Mutations in a minibinder designed against a DUF3168 domain-containing protein from Actinomycetaceae

Target sequence: MTTSDVAVIKALGGVLGVPVFGEVPGDRPKRFVTVERVAGKCGRIIDKPTFAIQAWAESKAEASKLAQEAADAFNDLPATVAQLGAADVVSIYSFPDPESRSARYQLTANAVFIKNNLPLKGEEDG

Starting binder sequence: SAEALRNVYKKAAVHFTETGADTDDLTAEEFEGRVGDLFASNPELWAGLTPAERVEARRLHEKEERRRRAQ

Predicted complex (target, then binder):
């Protein structure tokens, strides 16, 4: 069973031209994206996560561009991720890392996710 | 089909989320019934389904109607 955050990480990693992680790695690439679940109710059938998605780059302009690319990719995920019914980036803002001064933009994003406990093969008339 | 059924569930889940419906404790069977009832009771939502999806939504509703009668 794949959690909603893992599914999003995998899906974004397949479409973005940079690595995508679930946390900031110890050896940071020059350009990368992180995805962290920060809120949302996980019901028995429907998971409604809120994600913080961060676009990290060497410059503010590069991070802003990567953030736009990540937002477009996230919003398009329902077309390609089987369990994902909706995906919506609700904000994008500059969020520089105070420790390293690395350029960073953050997305706040919501999703609606169908958990894998629904039957998808039933009594069908073919 | 399995794909059409998945899309019916996804569209219903989006609607339930947008309207604040309380679905968090439903079993799979209860959720299926709620989905069938949703499309049966809402012509605008029904109109947004493809033909294959309508077959699946009707089956969910008929199954739930049978369950109610057996109670």
């Amino acid at each position: 069973m794949t959690t909603s955050d893992v599914a999003v990480i995998k899906a974004l990693g397949g479409v973005l031209g940079v690595p995508v992680f679930g946390e900031v790695p110890g050896d940071r690439p020059k350009r990368f994206v992180t995805v962290e679940r920060v809120a949302g109710k996980c019901g028995r059938i429907i998971d409604k996560p809120t994600f913080a998605i961060q676009a990290w780059a060497e410059s503010k302009a590069e991070a802003s561009k990567l953030a736009q690319e990540a937002a477009d990719a996230f919003n398009d995920l329902p077309a390609t991720v089987a369990q994902l019914g909706a995906a919506d980036v609700v904000s994008i803002y500059s969020f520089p890392d105070p420790e390293s001064r690395s350029a960073r933009y953050q997305l706040t994003a919501n999703a609606v996710f169908i958990k894998n406990n629904l039957p998808l093969k039933g009594e069908e008339d073919g | 089909s399995a794909e059409a059924l998945r899309n019916v569930y996804k569209k219903a889940a989006v609607h339930f989320t947008e309207t604040g419906a309380d679905t968090d404790d439903l079993t799979a069977e209860e959720f299926e019934g709620r989905v069938g009832d949703l499309f049966a009771s809402n012509p605008e939502l029904w109109a947004g389904l493809t033909p294959a999806e309508r077959v699946e939504a009707r089956r969910l509703h008929e199954k739930e109607e049978r369950r109610r009668r057996a109670q």

All structures and effects on binding described here are computed predictions, not measurements.

Round 1 tests A13->I in the binder's first helix, where A13 rests against target residues I46 and I114. The mutation is predicted to weaken binding. I13 keeps both contacts and adds target G85 and V112, but binder V14 loses G85, binder T17 loses target K48, and binder K10 rearranges its hydrogen bonds. The larger side chain probably displaces its neighbors.

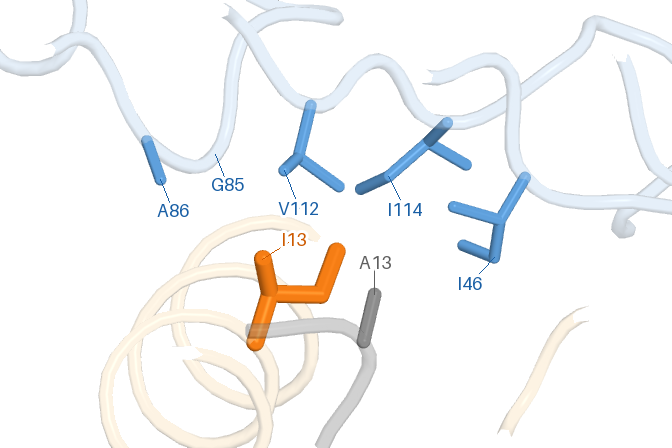
A13->I near target I46, G85, V112 and I114, with the old side chain in gray, the new one in orange and target residues in blue. The close-ups each come from a single predicted structure, whose polar contacts are dashed; some don't hold up in repeat predictions, and the text doesn't count them.

Round 2 pairs A13->Y with F31->L. Binder A13 contacts target I46 and I114, while F31, in the second helix, lies against target I45, I46 and L118. The result is a large predicted loss, and the complex cannot be modelled reliably. Crowding at position 13 and thinner packing at 31 are both plausible causes.

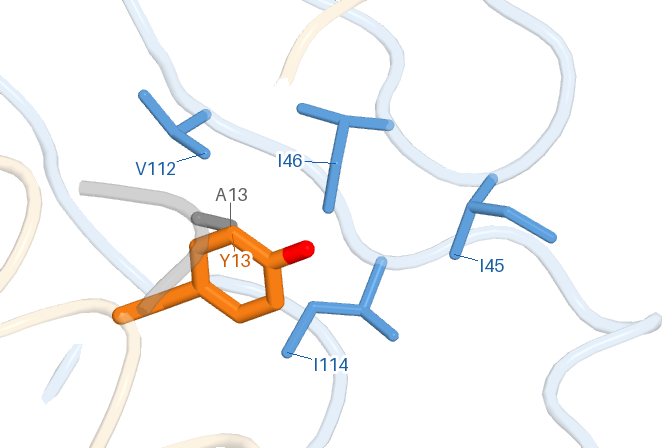
A13->Y with target I45, I46, V112 and I114.

Round 3 introduces K10->D. Binder K10, in the first helix, hydrogen bonds to the backbone of target A82 and L84 and touches G85. Binding is predicted to weaken sharply. D10 retains only the G85 contact, probably because a short, negative side chain cannot replace lysine as a donor to backbone carbonyls.

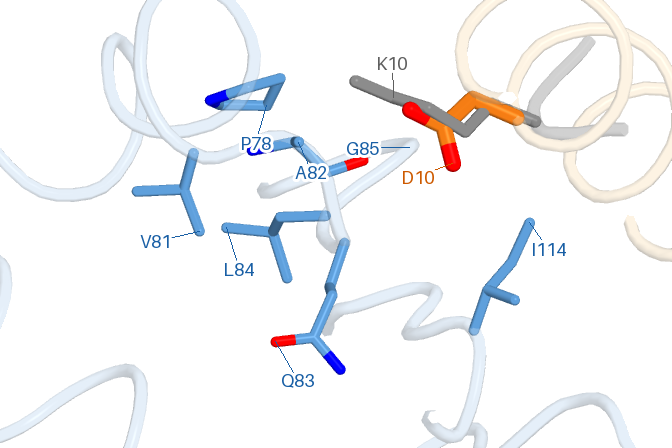
K10->D with target A82, L84, G85 and I114.

In round 4, F31->L is made alone, replacing the binder ring that meets target I45, I46 and L118. This gives a predicted loss. L31 still reaches both isoleucines but not L118, and the binder's A13 and E32 lose target I114 and P119, respectively, despite new contacts elsewhere. Leucine seems too small to span this hydrophobic patch.

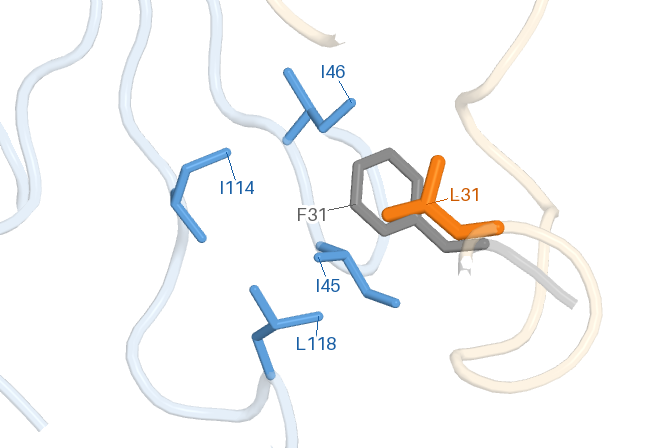
F31->L with target I45, I46, I114 and L118.

Round 5 combines R6->K and V14->A in the first helix. Binder R6 lies against target A82 and L120, and V14 against target G85. Together they are predicted to weaken binding. K6 keeps only L120, and A14 merely grazes target G85, A86 and V112. Both mutations reduce packing, so either could be responsible.

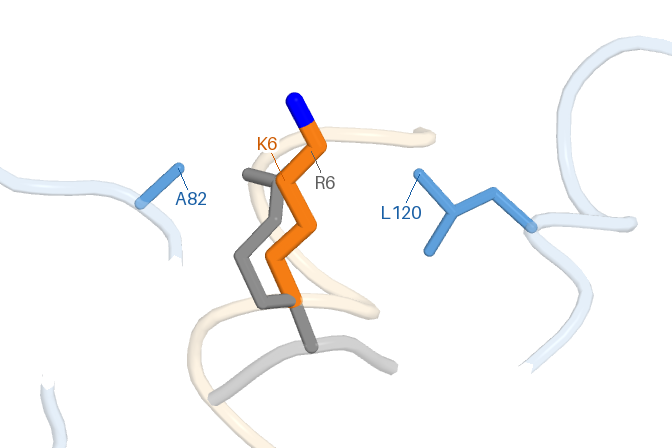
R6->K with target A82 and L120.

Round 6 tests E32->M in the second helix, where binder E32 contacts target P119. The mutation gives a predicted gain and is carried forward into the parent sequence, the best design so far. M32 touches the same proline, so no new partner explains the gain. A nonpolar side chain may simply suit the proline ring better than a charged one.

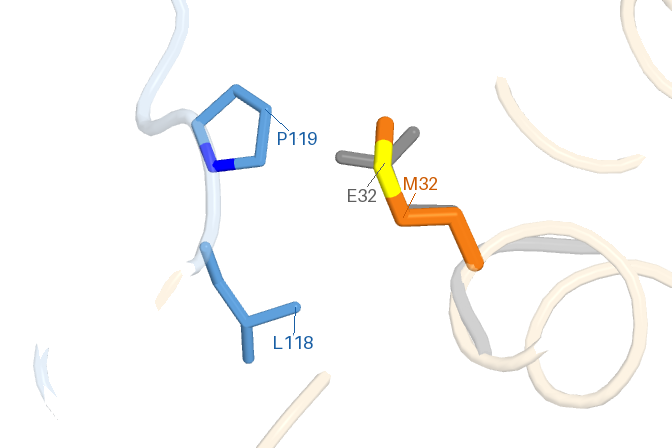
E32->M with target L118 and P119.

Round 7 makes T23->Y in a binder loop, where threonine only brushes target I46. A predicted loss follows. Y23 packs against target K41 and I46, but the adjacent binder D24 loses its salt bridge to target K48. The added packing apparently does not compensate for that charge pair.

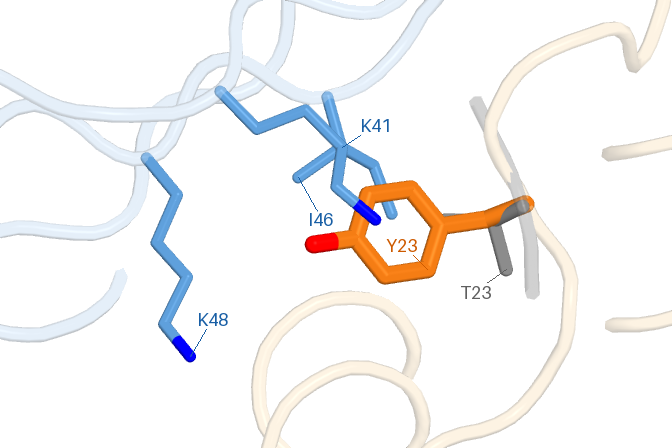
T23->Y with target K41, I46 and K48.

Round 8 combines Y9->K and A13->E in the first helix. In the parent sequence, Y9 contacts target I114, L118 and L120 and hydrogen bonds to the P119 backbone, while A13 contacts target I46 and I114. The predicted loss is large, and no reliable binding arrangement emerges. Placing charges against these hydrophobic residues is likely costly, although the two effects cannot be separated.

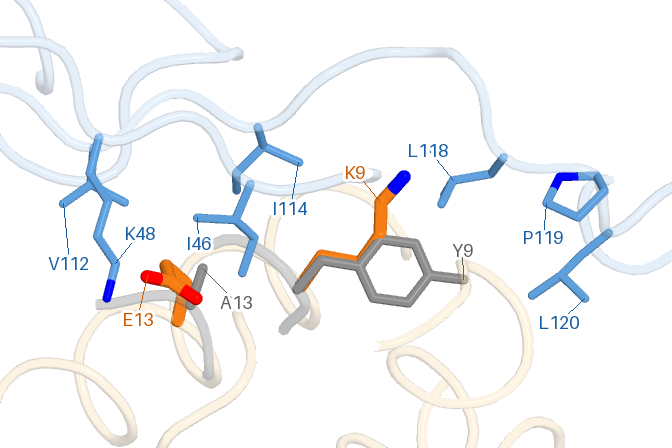
Y9->K and A13->E with target I46, I114, L118, P119 and L120.

Round 9 tests R54->K in the binder's fourth helix, at a position with no persistent target contact. Predicted binding is essentially unchanged, and the parent sequence is retained. K54 also stays clear of the target, consistent with a conservative exchange outside the interface.

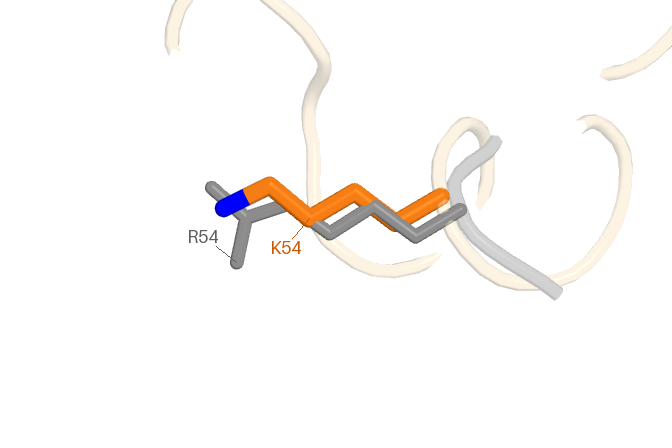
R54->K, with no target residue close enough to be drawn.

In round 10, the mutation is L5->F, early in the first helix, where binder L5 rests on target L120. It is predicted to weaken binding. F5 still meets L120, but binder Y9 loses both that residue and its hydrogen bond to target P119. The ring may disturb the seating of Y9 one helical turn away.

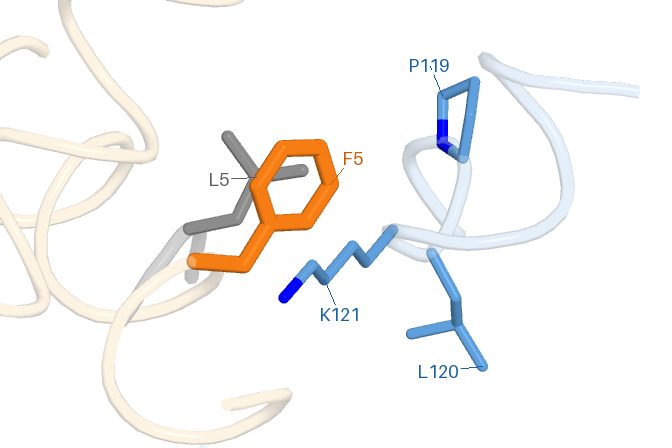
L5->F with target P119, L120 and K121.

Round 11 pairs A28->T with F31->R in the second helix. Binder A28 lightly touches target I45, N117 and L118, and F31 covers target I45, I46 and L118. The pair produces a large predicted loss, leaving the binder's placement uncertain. Arginine is probably a poor match for the patch that phenylalanine covered, though T28 may also contribute.

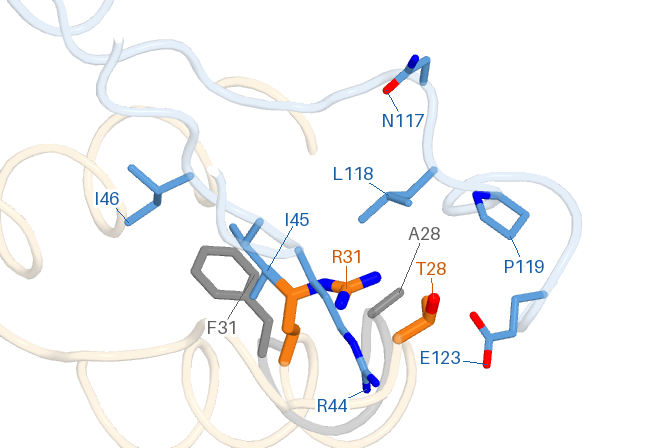
F31->R and A28->T with target I45, I46, N117 and L118.

Round 12 introduces V14->L, where the binder's valine sits against target G85 and A86. This is predicted to weaken binding substantially. Although larger, L14 loses G85 and only skims A86. The compact, branched shape of valine may fit this stretch of target strand in a way that neither leucine nor the earlier alanine does.

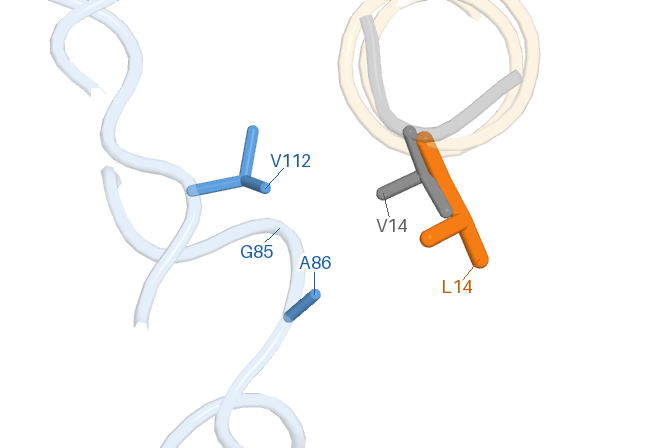
V14->L with target G85, A86 and V112.

Round 13 makes R6->Y and Y9->F. Binder R6 contacts target A82 and L120, while Y9 contacts target I114, L118 and L120 and hydrogen bonds to P119. The outcome is a large predicted loss. Y6 adds target Q83 and I114, whereas F9 loses I114 and the hydrogen bond. The missing hydroxyl at position 9 may matter, but so may the new ring at position 6.

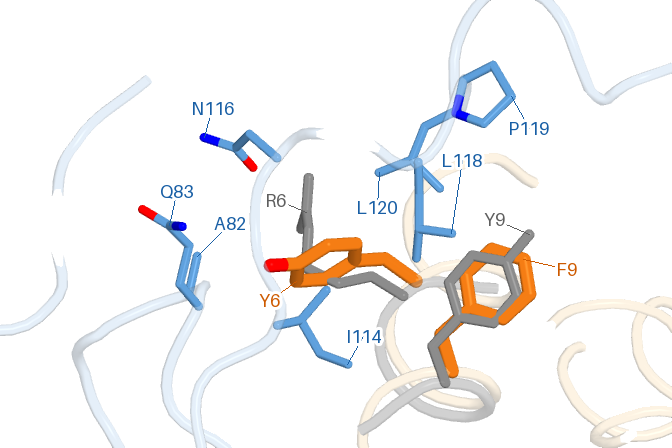
R6->Y and Y9->F with target A82, Q83, I114, L118, P119 and L120.

Round 14 combines L5->N with R59->K. Binder L5 packs against target L120, and R59, in the fourth helix, has no stable target contact in the parent sequence. Binding is predicted to weaken. N5 makes only glancing contact with target P119 and L120, and binder Y9 again loses its hydrogen bond. Since K59 stays off the target, the loss of leucine is the likelier cause.

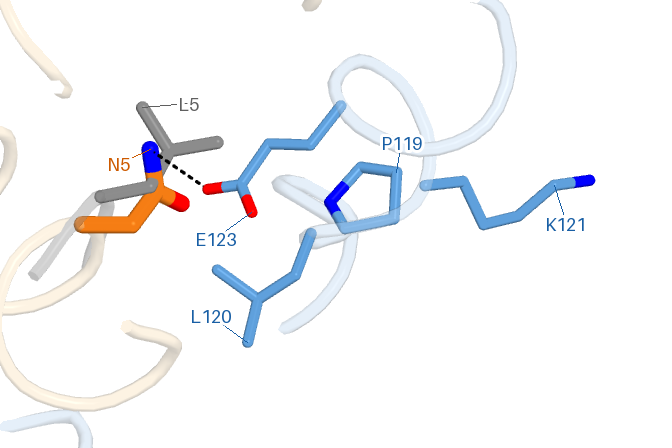
L5->N with target P119, L120 and K121.

Round 15 tests L5->Y with A28->P. Binder L5 contacts target L120, and A28 grazes target I45, N117 and L118. A large predicted loss results. Y5 hydrogen bonds to the target P119 backbone and touches L120 and K121, and binder E56 gains a salt bridge to K121. However, binder Y9 loses its own bond to P119 and its L120 contact, suggesting that Y5 displaces it. P28 remains at the edge of the interface but could also distort the second helix.

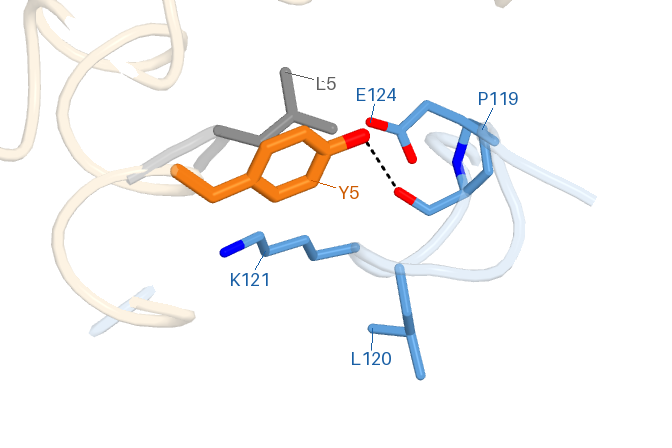
L5->Y with target P119, L120 and K121.

Round 16 pairs E18->R in the binder's first helix with L45->A in its third. Neither original residue holds a lasting contact with the target. The pair is predicted to strengthen binding and joins the parent sequence. R18 forms a salt bridge with target D88, while A45 remains off the interface. Replacing a negative charge with a positive one near D88 plausibly explains the gain, but neither mutation is tested alone.

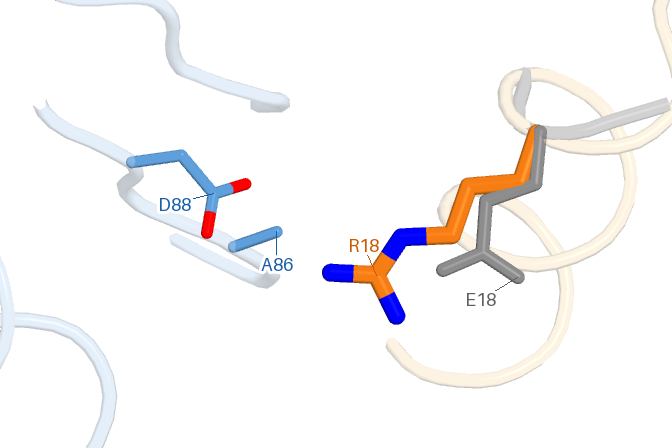
E18->R with target A86 and D88.

The best design overall carries E18->R, E32->M and L45->A. Its interface is modelled with confidence, and it shows a large predicted gain over the starting binder.

Final binder sequence: SAEALRNVYKKAAVHFTRTGADTDDLTAEEFMGRVGDLFASNPEAWAGLTPAERVEARRLHEKEERRRRAQ

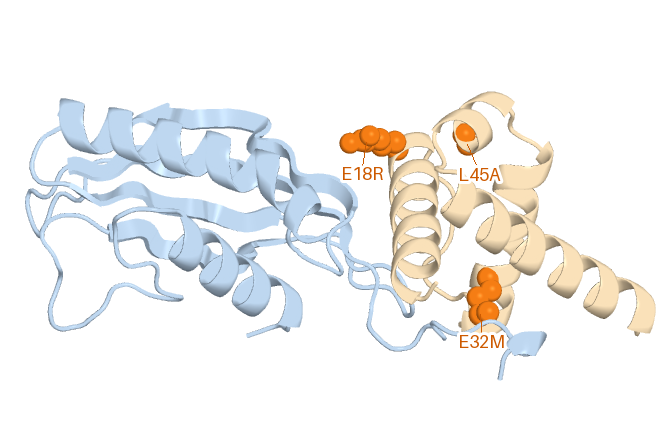
The final complex, with the target in pale blue, the binder in pale orange and side chains that differ from the start as orange spheres.

For this target, the predictions favor closely fitted nonpolar side chains over I45, I46, I114 and L118 through L120. On the binder, that means leucine at position 5, tyrosine at 9 with its hydrogen bond to target P119, a small alanine at 13, phenylalanine at 31 and methionine at 32. Valine is preferred at binder position 14, against target G85 and A86, and arginine is best retained at 6, although it is only ever changed alongside another residue.

Around this core, the models favor a lysine at binder position 10 to reach the backbone of target A82 and L84, an aspartate at 24 facing target K41 and K48, and probably an arginine at 18 facing target D88. They disfavor charges on the hydrophobic patch, an acid at position 10, and added bulk at positions 5, 13, 14 and 23, where any new contacts tend to come at the expense of existing ones.